Biochemist: The target is a DUF4358 domain-containing protein from Eubacteriales: MIKKQLIACFMAASLAAASLTGCSGSSSSNETSAQETVADVSLDDVLNDIKEAYGENYVPDSAVDEQMLSDIIGLSPELCESYVAEMPMISTFVETFIGVKAKEGKGEEAEKALNAYRDQLVNDTMQYPMNVAKIQASQVIRHGDYVFFVMLGAPSDEAMEEGDEAALKSAAENNQIAVDIIDGYFK

The starting minibinder is: MTPEERKFFLDMRRLLRAMRLNISFYVKKLEEEGLSDAEFQQFISQLAEIIRQMLDVIRDFLASQ

This is the structural model for those sequences.
Amino acid sequence: MIKKQLIACFMAASLAAASLTGCSGSSSSNETSAQETVADVSLDDVLNDIKEAYGENYVPDSAVDEQMLSDIIGLSPELCESYVAEMPMISTFVETFIGVKAKEGKGEEAEKALNAYRDQLVNDTMQYPMNVAKIQASQVIRHGDYVFFVMLGAPSDEAMEEGDEAALKSAAENNQIAVDIIDGYFK
Amino acid sequence: MTPEERKFFLDMRRLLRAMRLNISFYVKKLEEEGLSDAEFQQFISQLAEIIRQMLDVIRDFLASQ
Repeated sequence: MIKKQLIACFMAASLAAASLTGCSGSSSSNETSAQETVADVSLDDVLNDIKEAYGENYVPDSAVDEQMLSDIIGLSPELCESYVAEMPMISTFVETFIGVKAKEGKGEEAEKALNAYRDQLVNDTMQYPMNVAKIQASQVIRHGDYVFFVMLGAPSDEAMEEGDEAALKSAAENNQIAVDIIDGYFK
Repeated sequence: MTPEERKFFLDMRRLLRAMRLNISFYVKKLEEEGLSDAEFQQFISQLAEIIRQMLDVIRDFLASQ
């Protein structure tokens, strides 16, 4: 019992510390990737559209650095050409966005890592009840070498009062806003 | 309102919602099924953590003034 609580606290503290050191994904591509120009999606543009759609309901506020990406998420930075990732500094919140442009041909490996992270969260018995629906509604989305983990759907207060099925449905509907934005970039 | 004041109110509102929903869940479970010792300890631990986060938010805001 104590060890599990300490591990959760350490994970929360790690998230907070990493957000202050700044962004490591500044070396974005330009004209050097001519073969991929049709699928050359700006991760920053995706995230900005998501932030606009959610407004004050966009909870993540801290950038995830490469150490946190590796140690907490379990995604090797070596698989990534670039990435944009944000998590909340306050450990009680769980809302998370991760967008990855994997190196050529590494999309499936990046997807596997993000699915493993999602499975870890789904199977965690120490989650706050209010966060269970958010986690269960989360999605890993892959478009070639672009992979996303989207956990941005909070259930409404009314759905939480109705029960677990309503809460999951509400969270999934809210999370779908971000999923639709991401998918729109690949049509 | 300053950006720091806006963030403070948003964080506090979100934490208060988290506390209310957490308490409501365990009260409902207690009334319908009862709580095991492990479930009660989980509730106490979660409540204490939410309160700790609220105090951290208040402290950080006061330090920023």

Structural biologist: The structures and binding effects here are model predictions, and experiments might show something different.

Biochemist: What does the first step, the binder mutation F25L, do?

Structural biologist: Phe25 in helix 1 rests against the target's Pro129. The variant comes out about level in the prediction, so the start remains the working design. Leucine keeps that contact and also reaches target Met130, which suggests an aromatic ring is unnecessary here.

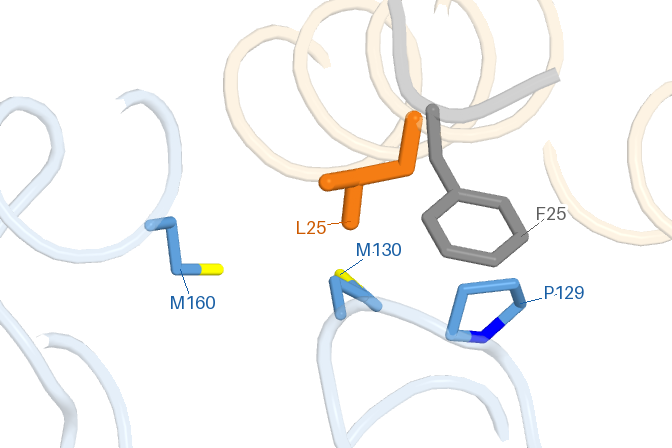
F25L beside Pro129, Met130 and Met160, with the old side chain gray, the new one orange and target residues blue. Here and below, any dashes link polar atoms that lie close in one sampled model; the description keeps to bonds found in a majority of the models.

Biochemist: What about L10Y, R14K, L21A and S45Q together?

Structural biologist: Leu10 touches target Glu56, while Arg14 hydrogen-bonds to that residue's backbone and lies against target Val59 and Phe93. Leu21 meets target Met130, and Ser45 has no lasting partner. This set comes out far behind in the prediction. The binder moves, Lys14 lacks the backbone bond, and Ala21 only grazes Met130. Either loss may matter, though Tyr10 gains a bond to the Glu56 backbone.

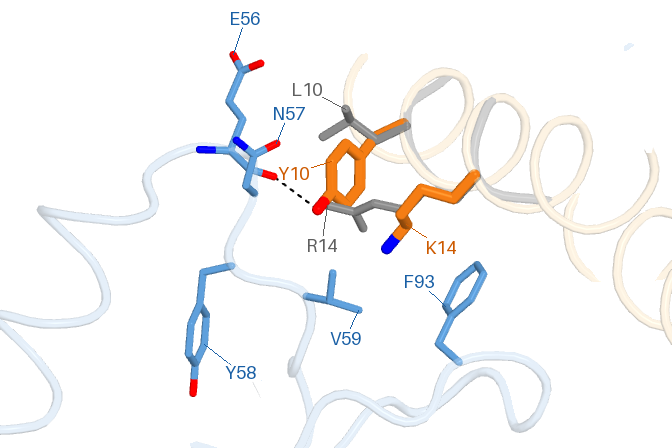
R14K and L10Y near target Glu56, Val59 and Phe93, with the old binder overlaid on the new pose.

Biochemist: And D11G with Q46M?

Structural biologist: Asp11 touches target Ile90, close to the like charge of target Asp61. Gln46 in helix 2 bonds to the target's Gln127 backbone and contacts its Tyr128. In the prediction, the pair comes out far behind. Gly11 scarcely reaches Ile90, Met46 loses the hydrogen bond, and binder Lys7 loses its salt bridge to Asp61. Glycine may also loosen the helix.

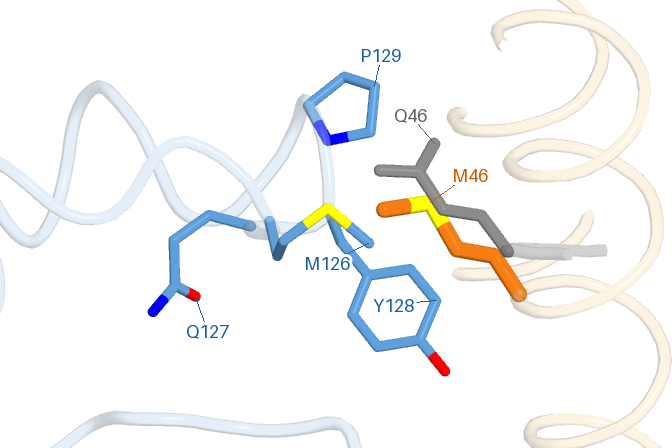
Q46M beside target Met126, Gln127, Tyr128 and Pro129.

Biochemist: How do D11E, R14E, L21K and S45N fare?

Structural biologist: Asp11, Arg14 and Leu21 meet target Ile90, Glu56 and Met130 respectively, while Ser45 is free. The variant comes out far behind in the prediction, with no reliable placement on the target. Reversing the charge at position 14, near acidic Glu56, is one plausible cause.

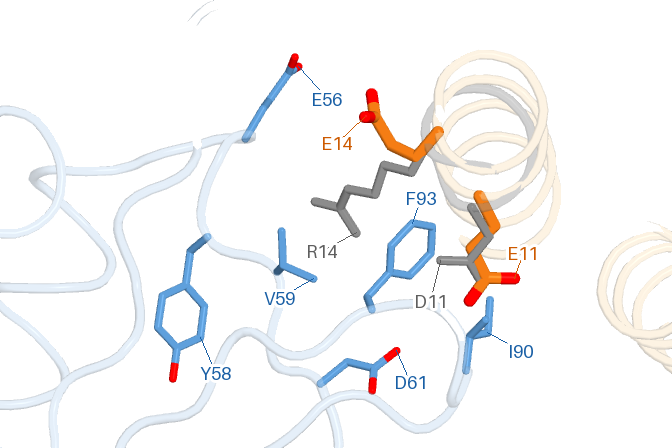
R14E and D11E with target Glu56, Asp61, Ile90 and Phe93.

Biochemist: What if D11E comes with L15R, Q42R and S64N?

Structural biologist: Asp11 borders the target's Ile90, Thr92 and Phe93 patch, where Leu15 sits. Gln42 bonds to the target's Thr125 backbone, and Ser64 has no partner. This also comes out far behind in the prediction. Arg15 keeps only Phe93, Glu11 remains near target Asp61, and Arg42 trades its bond for contact with target Met126. A charge probably suits that largely nonpolar patch poorly.

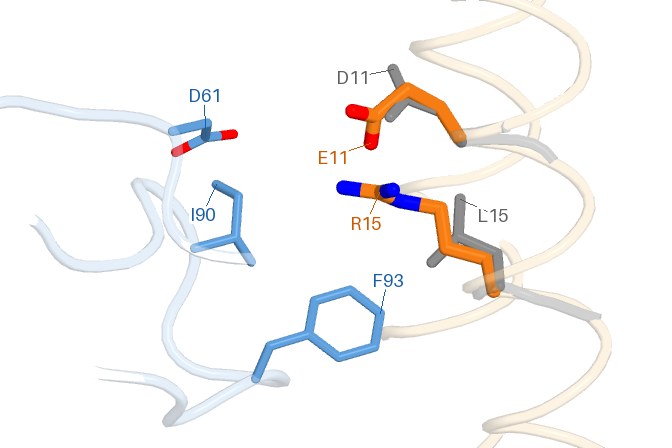
L15R and D11E near target Asp61, Ile90 and Phe93, with the old binder overlaid on the new pose.

Biochemist: What happens with R6L, R13A, F25I and Q41A?

Structural biologist: Arg6 and Arg13 form salt bridges with target Glu56, Phe25 touches target Pro129, and Gln41 makes no regular contact. The prediction puts this about level. The bridges vanish, while Ile25 adds target Met130 and binder Asn22 engages target Tyr128 and Met130. Either the bridges contribute little or the gains offset them.

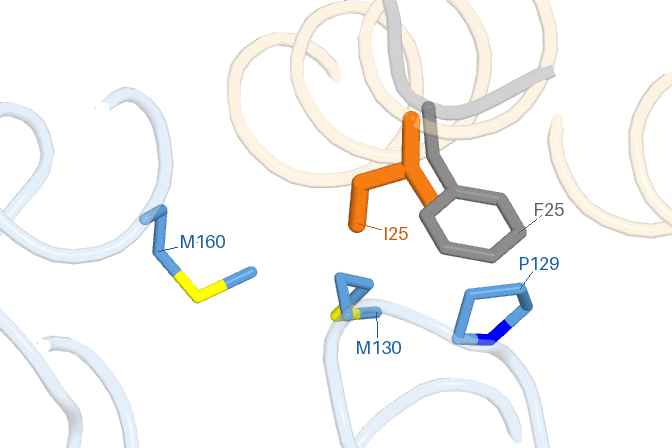
F25I beside target Pro129, Met130 and Met160.

Biochemist: And Y26W alone?

Structural biologist: Tyr26 leans on target Pro129. The mutation comes out roughly even in the prediction, so the start is still the working design. Tryptophan touches the same proline, and its larger ring finds no further partner.

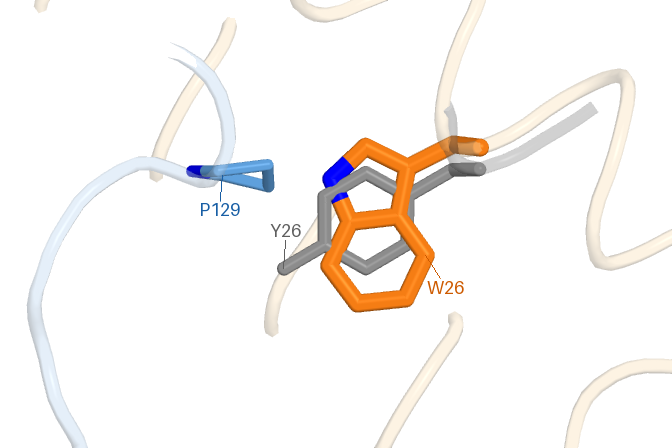
Y26W beside target Pro129.

Biochemist: What does Q53N do?

Structural biologist: Gln53 in helix 2 touches target Ile90 and hydrogen-bonds to target Ser91. This step comes out ahead in the prediction and becomes the working design. Asn53 keeps those contacts and adds a bond to target Thr92, while binder Glu49 gains one to target Tyr128. The shorter amide seems better placed for these neighboring polar residues.

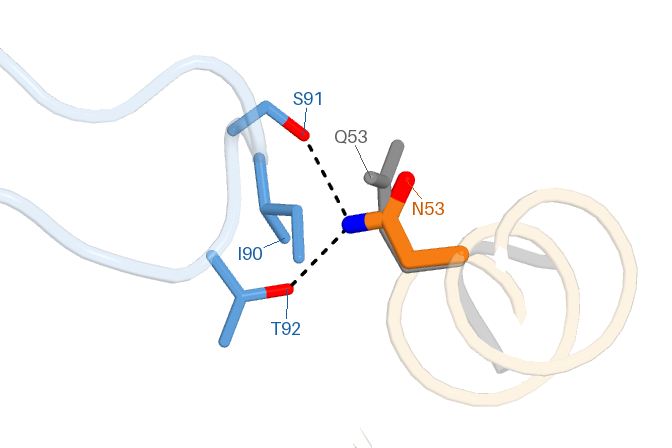
Q53N beside target Ile90, Ser91 and Thr92.

Biochemist: How about adding L16F?

Structural biologist: Leu16 has no regular contact with the target. The predicted result is about level, and the mutation is left out. Phe16 finds no partner either, although the binder settles differently and its Gln42 touches target Met126.

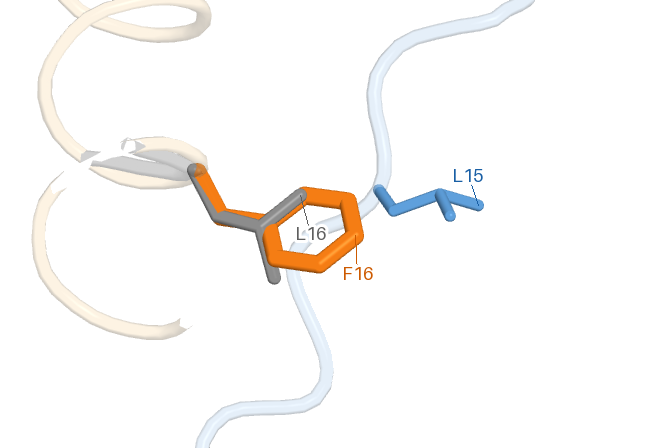
L16F with target Leu15, the old binder overlaid on the new pose.

Biochemist: And F25L, now with Asn53 present?

Structural biologist: Phe25 still rests on target Pro129. Again it comes out level in the prediction and is not kept. Leu25 gains target Met130 as binder Leu21 loses it, so one contact may simply replace another.

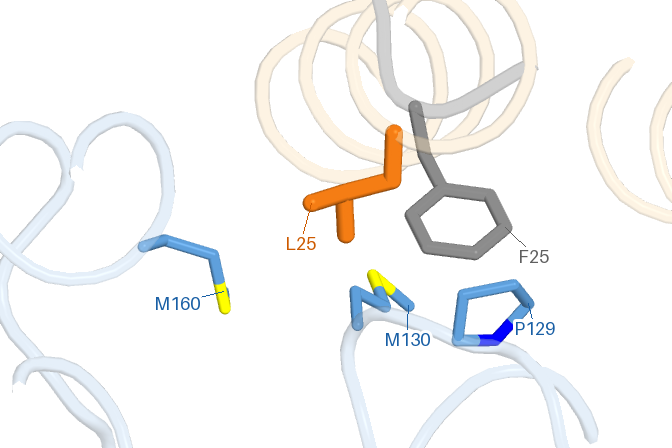
F25L near target Pro129, Met130 and Met160.

Biochemist: What about R14H, L21R, F25L and N53H?

Structural biologist: Arg14 now bonds to the backbones of target Glu56 and Tyr58. Leu21 touches target Met130, Phe25 target Pro129, and Asn53 the target's Ile90 to Thr92 stretch. The combination comes out far behind in the prediction. His53 preserves its contacts and Leu25 extends its own, but His14 loses the Tyr58 bond. Arg21 pairs with target Asp157 yet approaches the target's positive Lys134. The lost bond and that repulsion could both contribute.

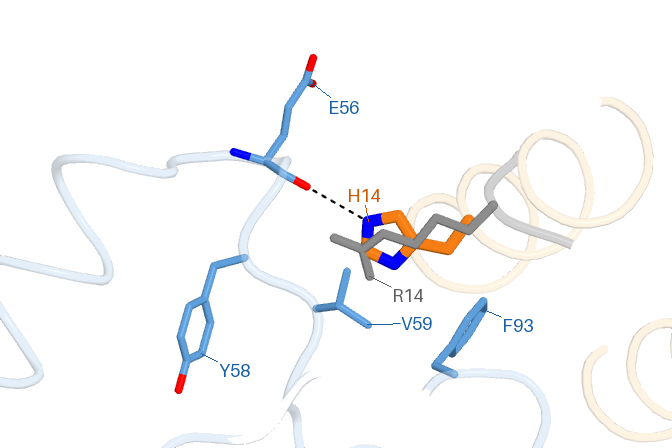
R14H beside target Glu56, Tyr58, Val59 and Phe93.

Biochemist: And L21N, I23S, F25L and Y26W?

Structural biologist: Leu21 meets target Met130, Phe25 and Tyr26 share target Pro129, and Ile23 has no partner. In the prediction this comes out ahead, and all four mutations enter the working design. Asn21 bonds to target Asp157 and touches target Met160, Leu25 spans Pro129 and both methionines, and Trp26 stays on Pro129. Binder Asn22 also engages target Tyr128 and Met130. Since F25L and Y26W were each neutral earlier, Asn21 is a plausible contributor, but nothing isolates it.

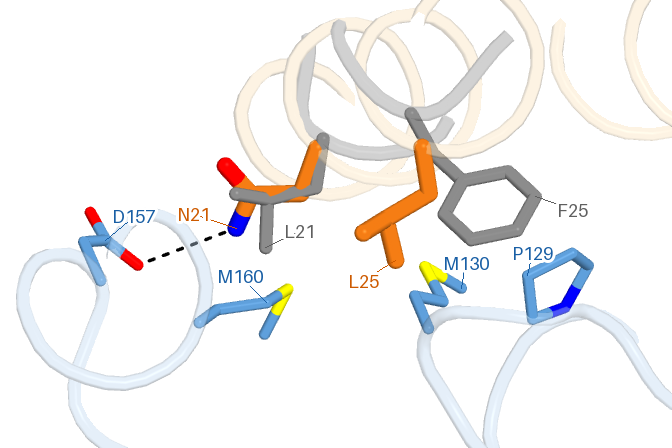
L21N and F25L beside target Pro129, Met130, Asp157 and Met160.

Biochemist: How do R6V, L15A, N22R and K28I compare?

Structural biologist: Arg6 pairs with target Glu56, and Leu15 covers the target's Ile90 patch. Asn22 nestles against target Tyr128 and Met130, bonding to the latter's backbone, while Lys28 brushes target Glu161 to Gly163. They come out far behind in the prediction, and the binder's position is uncertain. Shrinking Leu15 or crowding the Asn22 site could be responsible.

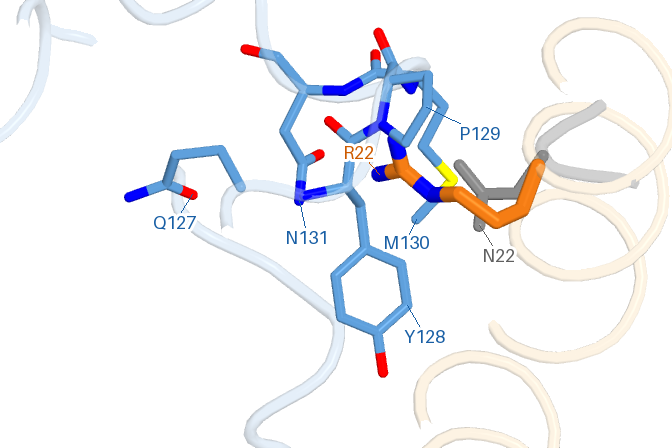
N22R near target Tyr128, Pro129 and Met130, with the variant overlaid on the earlier design's pose.

Biochemist: What does N22L do by itself?

Structural biologist: It replaces the amide that bonds to the target's Met130 backbone. This single mutation comes out far behind in the prediction. Leu22 touches only target Pro129, and binder Asn21 loses target Asp157 and Met160. Leucine is similar in size but its side chain cannot hydrogen-bond, so that bond probably holds this stretch in place.

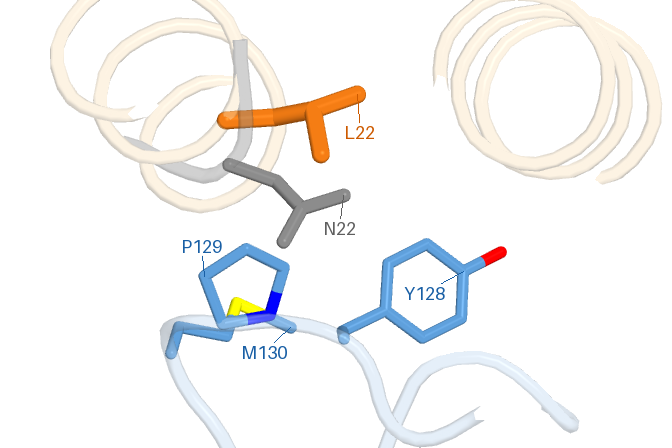
N22L beside target Tyr128, Pro129 and Met130.

Biochemist: And L10F, N21Q, N22Q and L25A?

Structural biologist: Leu10 touches target Glu56, Asn21 and Asn22 bond to target Asp157 and Met130 respectively, and Leu25 covers target Pro129, Met130 and Met160. The prediction has this set far behind. Phe10 keeps its contact, but neither glutamine retains the hydrogen bond, and Ala25 reaches only Pro129. Amide length may matter, although the shrinkage at position 25 clouds that reading.

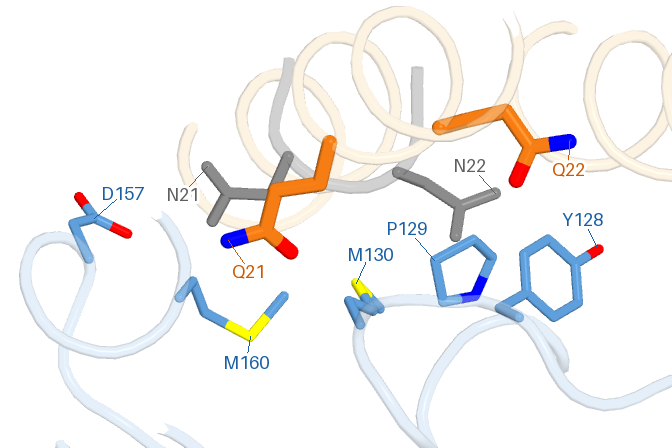
N22Q and N21Q near target Tyr128, Met130, Asp157 and Met160.

Biochemist: What about F9E with L16F?

Structural biologist: Neither Phe9 nor Leu16 contacts the target consistently. The pair comes out ahead in the prediction and joins the working design. The binder repositions, but neither new residue gains a lasting partner, so the contacts do not explain the improvement.

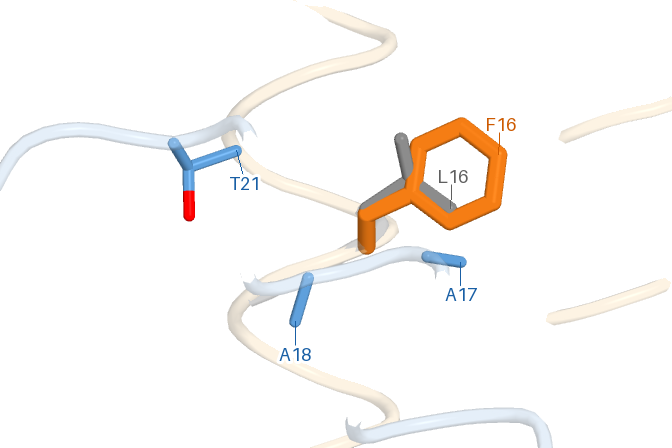
L16F with target Ala17, Ala18 and Thr21, the old binder overlaid on the new pose.

Biochemist: How do A18Y, R20N, S24W and L25T fare?

Structural biologist: Ala18 touches target Met130, Arg20 pairs with target Asp157, Ser24 is free, and Leu25 spans target Pro129, Met130 and Met160. This comes out behind in the prediction and is dropped. Tyr18 reaches widely, bonding to target Asn131 and Lys134, but Asn20 loses the salt bridge, Thr25 keeps only Pro129, and binder Arg14 loses target Tyr58 and Val59. Those losses appear to outweigh the gains.

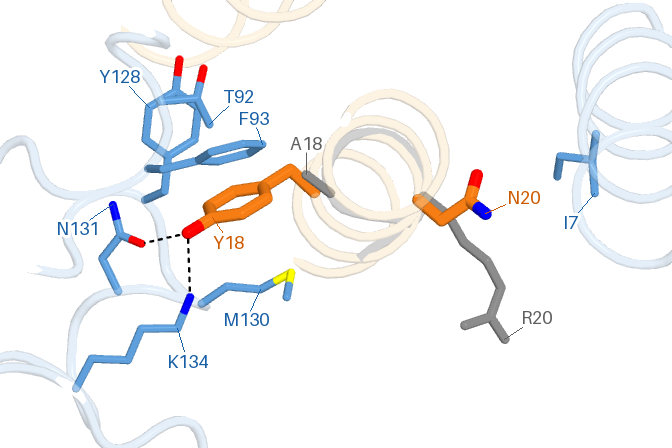
A18Y and R20N with target Phe93, Met130, Asn131 and Lys134, the old binder overlaid on the new pose.

Biochemist: Which design is best overall?

Structural biologist: The one carrying F9E, L16F, L21N, I23S, F25L, Y26W and Q53N. It comes out far ahead of the start in the prediction, with a confidently modelled interface: MTPEERKFELDMRRLFRAMRNNSSLWVKKLEEEGLSDAEFQQFISQLAEIIRNMLDVIRDFLASQ

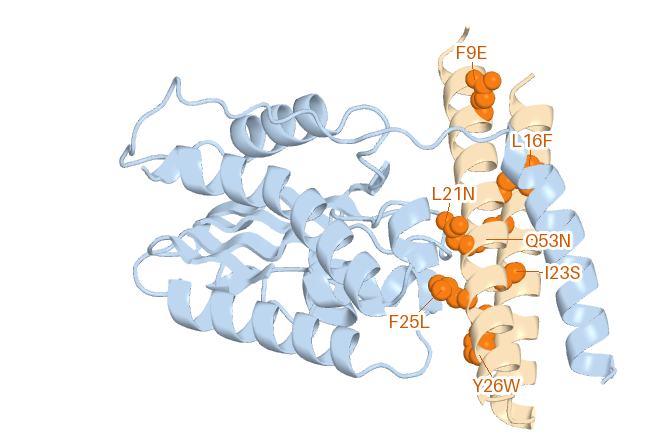
The final complex, with the target pale blue, the binder pale orange and side chains that differ from the start as orange spheres.

Biochemist: So what does this target want from a binder?

Structural biologist: The predictions favor short amides that hydrogen-bond to the target. The clearest cases are binder Asn22 at the target's Met130 backbone and binder Asn53 at its Ser91 and Thr92. Grouped mutations suggest the same for binder Asn21 at target Asp157.

With similar caution, they favor binder Arg14 against the target's Glu56 and Tyr58 backbones, binder Leu15 on its Ile90 and Phe93 patch, and a sizeable nonpolar residue at binder position 25 over its Pro129. Tyrosine or tryptophan serves at position 26.

They disfavor leucine at binder position 22, along with combinations that replace Arg14, shrink or charge Leu15, or put a positive charge at position 21. Extra contacts alone do not ensure better predicted binding, particularly when existing hydrogen bonds are lost.